# Antibody mutations against secondary thiamine-phosphate synthase

The target is a bacterial protein, secondary thiamine-phosphate synthase. Its site for this antibody Fv combines one face of a helix with neighbouring loops and strands. Nothing here rests on measurement; every structure and effect is predicted.

Target sequence: MAHVEKLTIHTSGKKTYEITDKVQNIVARSGINTGVATVFIQHTSASLIIYENADPTARVDLENFFDKLVPENLPYFTHTYEGADDMPSHIRMVLTRTSETIPIVDGRLCLGTWQGIFVFEHRRCEHSRSIVVCVM

Starting antibody: VH: QVQLVQSGAEVKKPGSSVKVSCKASGYTFSLRLMHWVRQAPGQGLEWMGEIFLYYDEADYNQRFKGRVTITADESTSTAYMELSSLRSEDTAVYYCARDNPGKFRAFDIWGQGTLVTVSS VL: DIVMTQTPLSLSVTPGQPASISCRSSQSLVYDKGKSRLHWYLQKPGQSPQLLIYEASNRFSGVPDRFSGSGSGTDFTLKISRVEAEDVGVYYCMQNINKPFTFGQGTKLEIK

Folding the sequences together gives this model.
Amino acid sequence: MAHVEKLTIHTSGKKTYEITDKVQNIVARSGINTGVATVFIQHTSASLIIYENADPTARVDLENFFDKLVPENLPYFTHTYEGADDMPSHIRMVLTRTSETIPIVDGRLCLGTWQGIFVFEHRRCEHSRSIVVCVM
Amino acid sequence: QVQLVQSGAEVKKPGSSVKVSCKASGYTFSLRLMHWVRQAPGQGLEWMGEIFLYYDEADYNQRFKGRVTITADESTSTAYMELSSLRSEDTAVYYCARDNPGKFRAFDIWGQGTLVTVSS
Amino acid sequence: DIVMTQTPLSLSVTPGQPASISCRSSQSLVYDKGKSRLHWYLQKPGQSPQLLIYEASNRFSGVPDRFSGSGSGTDFTLKISRVEAEDVGVYYCMQNINKPFTFGQGTKLEIK
Repeated sequence: MAHVEKLTIHTSGKKTYEITDKVQNIVARSGINTGVATVFIQHTSASLIIYENADPTARVDLENFFDKLVPENLPYFTHTYEGADDMPSHIRMVLTRTSETIPIVDGRLCLGTWQGIFVFEHRRCEHSRSIVVCVM
Repeated sequence: QVQLVQSGAEVKKPGSSVKVSCKASGYTFSLRLMHWVRQAPGQGLEWMGEIFLYYDEADYNQRFKGRVTITADESTSTAYMELSSLRSEDTAVYYCARDNPGKFRAFDIWGQGTLVTVSS
Repeated sequence: DIVMTQTPLSLSVTPGQPASISCRSSQSLVYDKGKSRLHWYLQKPGQSPQLLIYEASNRFSGVPDRFSGSGSGTDFTLKISRVEAEDVGVYYCMQNINKPFTFGQGTKLEIK
């Protein structure tokens, strides 16, 4: 009934990483033509967004906005043992989403022409991020 | 003053590679997409691919899969297009072009073009 | 790939007369209501292409008002109200709604 696959996304610092085609490939493999895809990221320092994918300057502005919104080393942070970017990454994750739900029509994700599914990496260094895609 | 200046014409043998450069000036190079478009003699325009330097991300027309590499160097504000395994049908003028987000990513500035001739 | 079809492929016009070039796409180019990702370029003899019209109907900076664009969805028209000698060249439509971005075959405009 439900089709479940896991993605591993390799990130190399704070930015947005589009995974739309990877999710669509999973939908195609499911054989489900009408339904729902749920995308879930299994981390507390990276998140998911549905965002514009036609003009990458929109992603640049978003990333810079979040750097300003949640700076490192604020004086009231007490969770500091795991690096200056760790507490900000948790806050950024809370301000965004850990799951996205996208309708499926005619075997395709029902995204607008320029909507994409992105991993939003909030840590500085390289990471492997686990994402579970459930199609039903 | 926005300007795209390309490298000079090249004559290449079949099976070799060519790398065309495109030097940008007058704008923030890393924050705009650069496109490559070619035009065979007497023919129309063919989109080859694009690069966004800030992310070092390139996308290609699948017709050129495996033969085209688009790169850029922020320190010199220069984009590059390399086409490998050249064939006679790759004889064309190669253009770089910048898109403009405020013009719905239409190509608002074009380089002067670089003629690449592939002959034995 | 989205196929862009221009008609006519060649056009010979007496100076001062109007000209009309058609561009048809194999798929809708509408991104948003009333907005189509269709652009027009002119390549004058021996020159690089230059942008004329963006998003079907907007004239690019410096383009004379004798040029106008219209249409939506799959059918688009470029009109020149009075052709001048400097208008000679090849006119291309382009879509950039989906990759690969594709051009029409071109319409060569000549003066009689």

Antibody residues carry the prefix VH or VL and are numbered sequentially along each chain; unprefixed residues belong to the target. Each mutant is compared with its parent, the best design so far.

## VH Tyr55→Arg

Is arginine here harmful or helpful? Harmful, the prediction suggests. In the parent, this CDR-H2 tyrosine lies against Lys15, Pro56, Arg59, Val60 and Glu63, and hydrogen-bonds to Glu63 and the Val60 backbone. The mutant cannot be placed reliably, but a positive charge may be unwelcome beside Lys15 and Arg59.

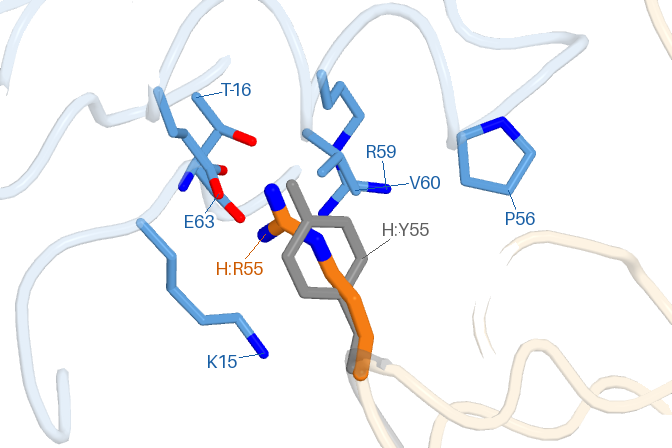
VH Tyr55→Arg overlaid on the parent's pose, with the old side chain gray, the new one orange, and target residues including Lys15, Arg59 and Glu63 blue. Dashes in these pictures mark polar contacts in a single prediction; the text counts only contacts that most of the models share.

## VH Phe52→Leu

In which direction does this mutation push predicted binding? Downward. The phenylalanine ring covers Pro56, Thr57 and Val60 on the target helix. Leucine is also hydrophobic but smaller, and may cover that patch less well, although the mutant's pose is too uncertain to tell.

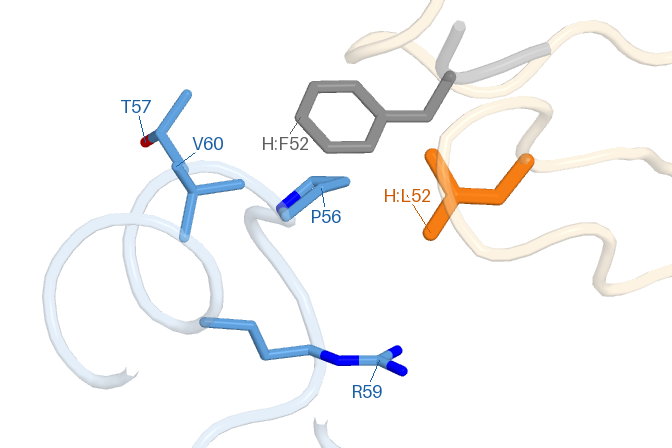
VH Phe52→Leu beside Pro56, Thr57, Arg59 and Val60.

## VH Tyr54→Met

With methionine here, would the antibody hold the target more firmly? No, less firmly, as modelled. The tyrosine rests on Val60. No dependable pose emerges for the mutant, so it is only an inference that a flexible chain covers valine less effectively than a rigid ring.

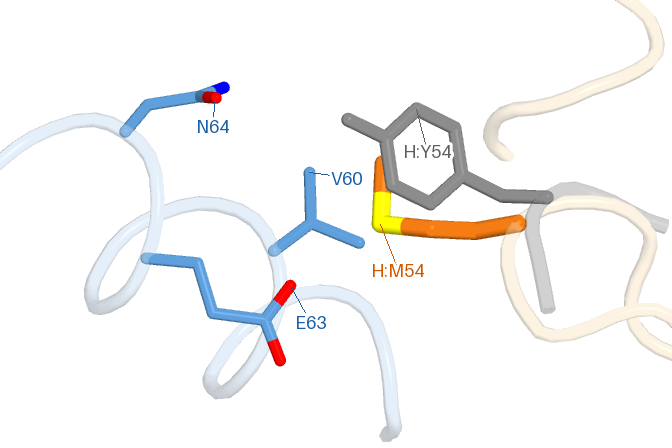
VH Tyr54→Met overlaid on the parent's pose, near Val60, Glu63 and Asn64.

## VH Tyr55→Asn

How does this mutant stack up against the parent? Behind it on predicted binding. Asparagine can form hydrogen bonds, but is probably too short to replace tyrosine's contacts across Lys15 and the helix. Its own placement is uncertain, and the starting design remains the parent.

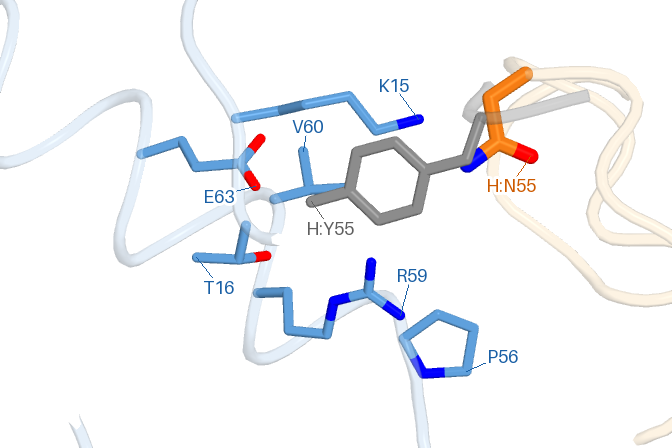
VH Tyr55→Asn overlaid on the parent's pose, near Lys15, Arg59, Val60 and Glu63.

## VL Arg37→Gln

Is glutamine here an upgrade? Yes, a large predicted upgrade. Both side chains lie against Trp114, so the contact changes come away from this CDR-L1 position. In CDR-H3, VH Pro101 now meets Pro56 and Thr57, and the VH Gly102 backbone hydrogen-bonds to Asp55. Meanwhile, VH Leu31 leaves Val60, VH Phe52 leaves Thr57, and VH Tyr55 leaves Pro56.

A shorter, neutral residue beside the tryptophan may let the antibody settle with CDR-H3 closer to the target. This mutant becomes the parent.

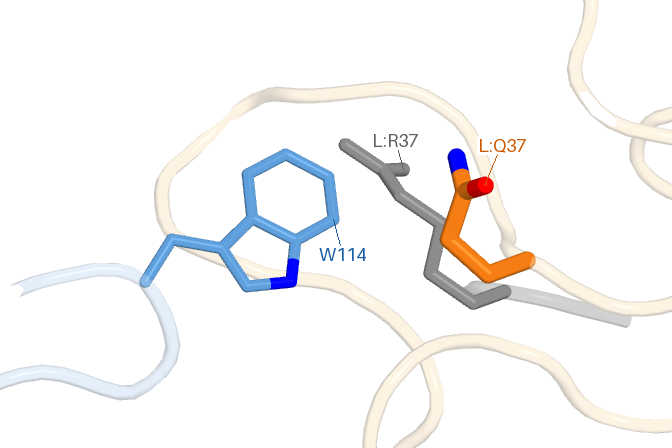
VL Arg37→Gln beside Trp114.

## VH Phe52→Leu

Does leucine enhance affinity in the new parent? No, predicted affinity is diminished. Phenylalanine spans Pro56 and Val60, whereas leucine reaches only Pro56, and the antibody shifts. VH Leu33 loses Pro56, VH Tyr55 loses its packing against Val60, and a salt bridge between VH Glu57 and Lys15 breaks.

VH Glu57 gains a hydrogen bond to the Glu18 backbone but approaches that residue's negative charge, while VH Asp59 nears Asp21. The ring therefore seems to help position the whole loop.

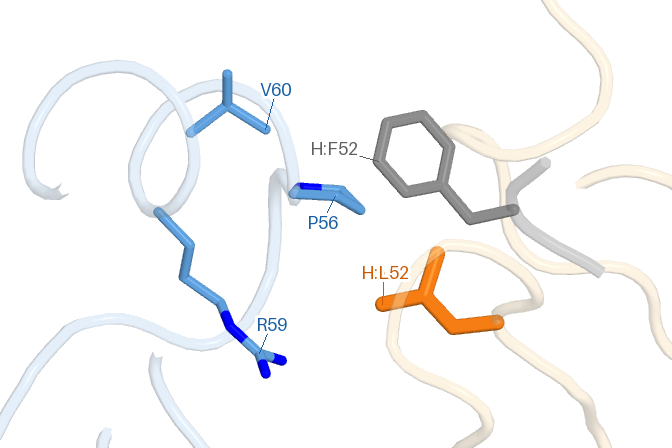
VH Phe52→Leu beside Pro56, Arg59 and Val60.

## VH Tyr55→Glu

Does glutamate here help or harm? It is predicted to do great harm. It touches Val60 and makes a backbone hydrogen bond to Lys15, but lacks tyrosine's broad packing and hydrogen bonds to the helix. Its negative charge sits close to Glu63, probably turning a partner into a source of repulsion. The VH Glu57 salt bridge to Lys15 also disappears.

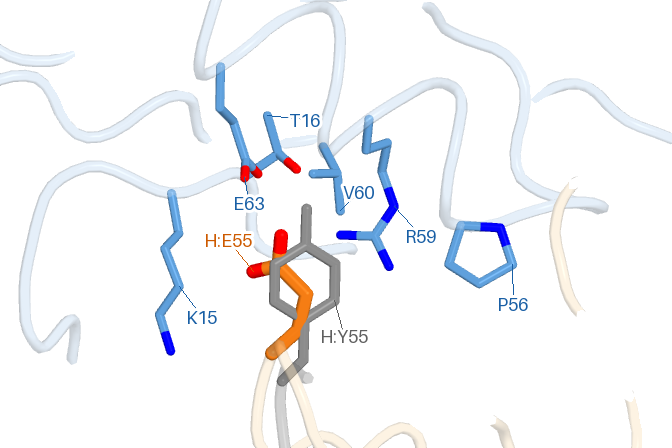
VH Tyr55→Glu among Lys15, Arg59, Val60 and Glu63.

## VH Pro101→Thr

Which way does threonine move binding? Upward, by prediction. Proline contacts Pro56 and Thr57, and threonine keeps only Pro56. However, VH Arg105 now rests against Asp55, and VH Tyr55 adds a hydrogen bond to the Arg59 backbone. Removing proline's backbone constraint may let CDR-H3 fit more comfortably. The mutation is carried forward.

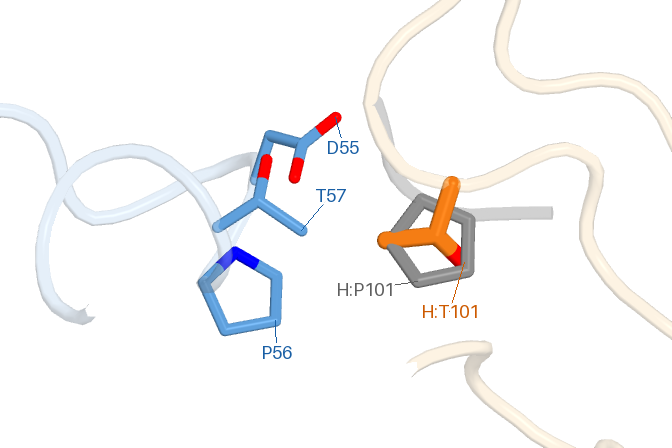
VH Pro101→Thr beside Asp55, Pro56 and Thr57.

## VH Tyr55→Arg

Would the updated parent grip more firmly with arginine here? No, a looser grip is expected. Arginine keeps contact with Lys15 and forms a salt bridge with Glu63, but brings its positive charge near Arg59. Tyrosine's packing on the helix and its hydrogen bonds to the helix backbone vanish, as does the VH Glu57 bridge to Lys15. The new charge pair apparently cannot repay those losses.

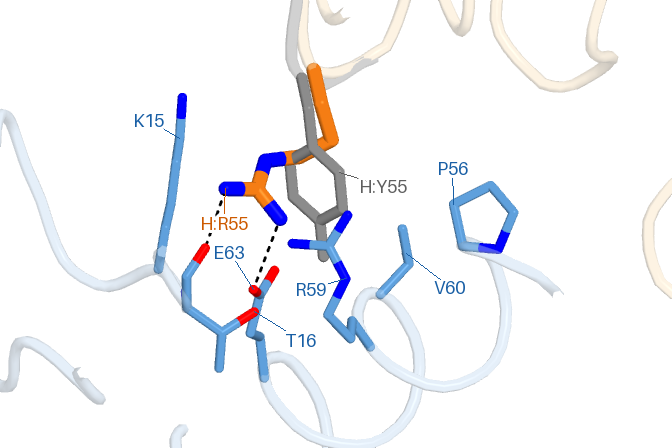
VH Tyr55→Arg among Lys15, Arg59, Val60 and Glu63.

## VH Lys103→Glu

How does this charge reversal compare with the parent? Roughly level on computed binding. Lysine and glutamate both merely graze Asp55, which may be why the charge matters little. VH Tyr55 loses its hydrogen bond to the Arg59 backbone without evident cost. The parent keeps lysine.

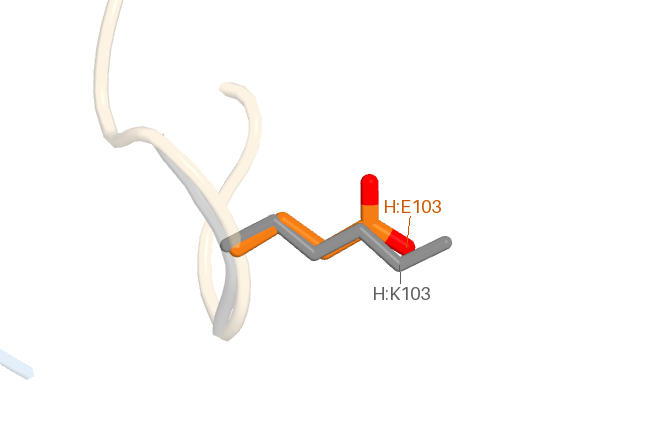
VH Lys103→Glu, with no target residue close enough to draw.

## VH Leu31→Thr

Is threonine here an upgrade? No, the prediction makes it more of a sidegrade. In this parent the CDR-H1 leucine only brushes Thr57, and threonine does the same. There is presumably little hydrophobic contact to lose, and the mutation is not kept.

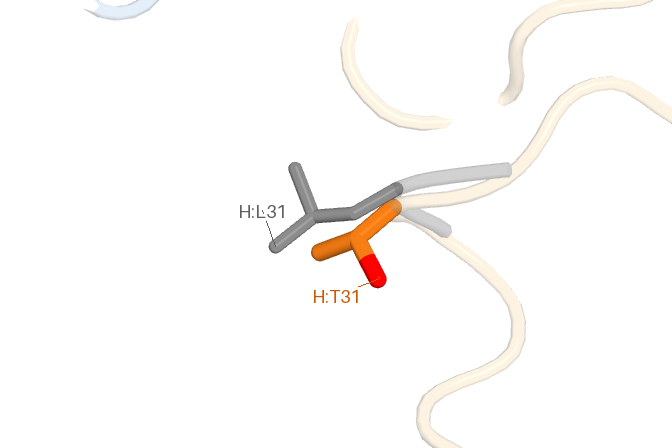
VH Leu31→Thr, with no target residue near enough to show.

## VL Gln37→Arg

Does restoring arginine enhance affinity? No, computed affinity falls. Contact with Trp114 persists, and again the changes appear in VH. VH Leu31 regains Val60, and VH Tyr54 gains packing and a backbone hydrogen bond with Lys15. In exchange, VH Tyr55 loses its hydrogen bonds with Lys15 and Arg59, and VH Glu57 loses its bridge to Lys15. This supports the idea that VL position 37 influences how the whole antibody sits. Glutamine stays.

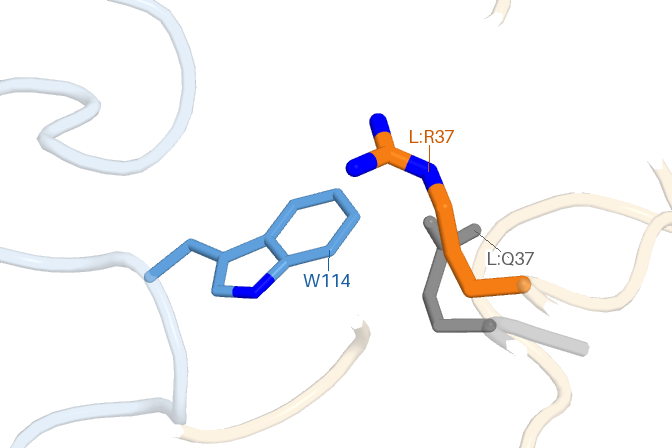
VL Gln37→Arg beside Trp114.

## VH Leu53→Ala

Is alanine here harmful or helpful? Helpful, according to the prediction. Neither residue makes lasting contact with the target, and the only change is that VH Tyr55 loses its hydrogen bond to the Arg59 backbone. The contacts do not explain the gain, though a smaller side chain might ease crowding around CDR-H2. This mutant becomes the parent.

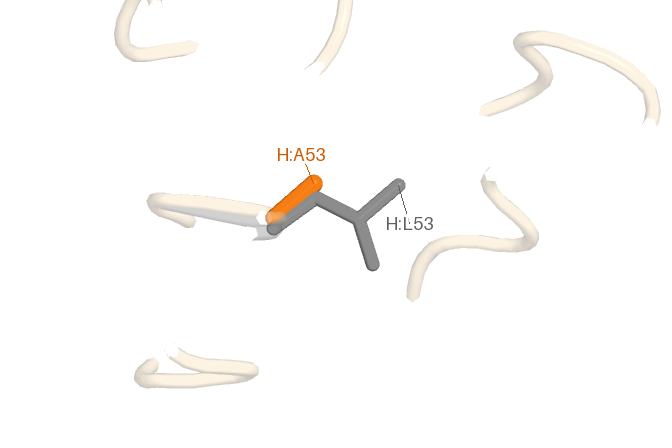
VH Leu53→Ala, with no target residue close enough to draw.

## VH Leu33→Phe

In which direction does phenylalanine push modelled binding? Steeply downward. Both residues touch Pro56, and in the mutant VH Tyr55 reaches it too. However, VH Phe52 comes off Val60 and VH Arg105 comes off Asp55. The larger ring may act as a wedge that lifts its neighbours away from the target.

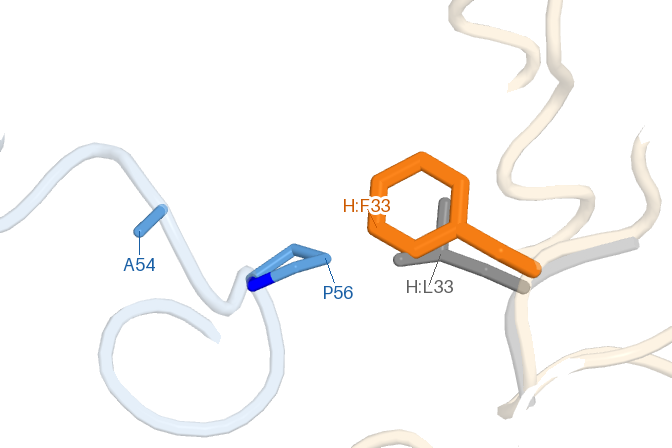
VH Leu33→Phe beside Ala54 and Pro56.

## VL Asn98→His

Would histidine give a firmer hold? No, the predicted hold is about as firm as before. The CDR-L3 asparagine scarcely reaches Thr113, whereas histidine lies against it, and VH Phe52 gains contact with Thr57. Added contact need not mean added benefit, and the parent keeps asparagine.

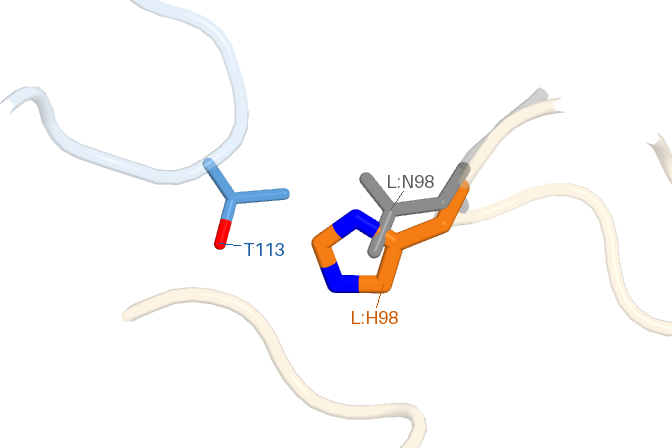
VL Asn98→His beside Thr113.

## VH Tyr55→Gln

Where does this mutant stand against the parent? Far behind on predicted binding. Glutamine hydrogen-bonds to Arg59 and Glu63, but gives up the ring's packing against those residues, Lys15 and Val60. The hydrogen bonds with Lys15 and the Val60 backbone go too, along with the VH Glu57 bridge to Lys15. Polar contacts alone seem a poor substitute for tyrosine.

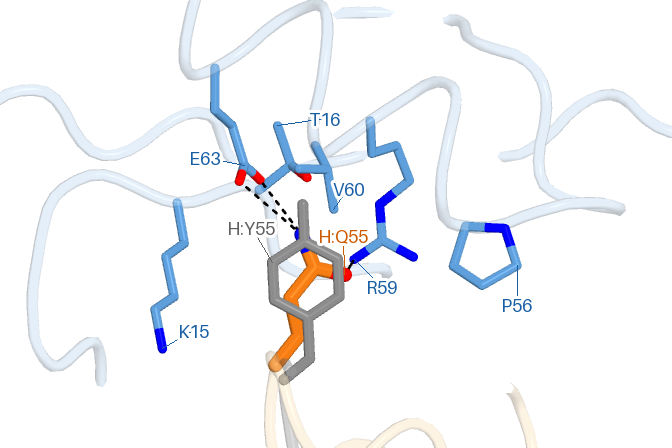
VH Tyr55→Gln among Lys15, Arg59, Val60 and Glu63.

## The resulting antibody

The best design combines VL Arg37→Gln, VH Pro101→Thr and VH Leu53→Ala. It is predicted to bind far better than the start, and its interface is modelled with confidence.

Final antibody: VH: QVQLVQSGAEVKKPGSSVKVSCKASGYTFSLRLMHWVRQAPGQGLEWMGEIFAYYDEADYNQRFKGRVTITADESTSTAYMELSSLRSEDTAVYYCARDNTGKFRAFDIWGQGTLVTVSS VL: DIVMTQTPLSLSVTPGQPASISCRSSQSLVYDKGKSQLHWYLQKPGQSPQLLIYEASNRFSGVPDRFSGSGSGTDFTLKISRVEAEDVGVYYCMQNINKPFTFGQGTKLEIK

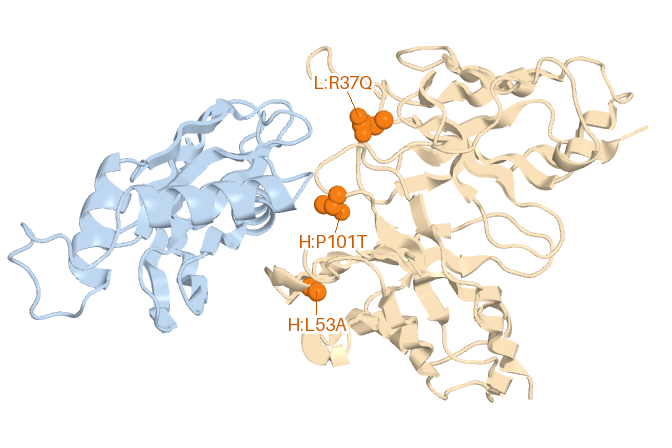
The final complex, with the target pale blue, the antibody pale orange and the mutated side chains as orange spheres.

## What this target wants

The predictions favour aromatic CDR-H2 residues along the helix: VH Phe52 over Pro56 and Val60, VH Tyr54 on Val60, and VH Tyr55 combining broad packing with hydrogen bonds. Beside them, acidic VH Glu57 pairs with Lys15 and Arg59.

Around Pro56, they favour the moderately sized VH Leu33 and VH Thr101, while VH Gly102 and VH Arg105 engage the loop at Ala54 and Asp55. Trp114 is met by VL Tyr31, VL Ile97 and neutral VL Gln37. Away from direct contact, alanine is preferred to leucine at VH position 53.

The substitutions tried at VH positions 31 and 103 and VL position 98 make little difference. The predictions argue against replacing the CDR-H2 rings, especially with a charged or amide side chain at VH position 55, against a bulky ring at VH position 33, and against arginine at VL position 37.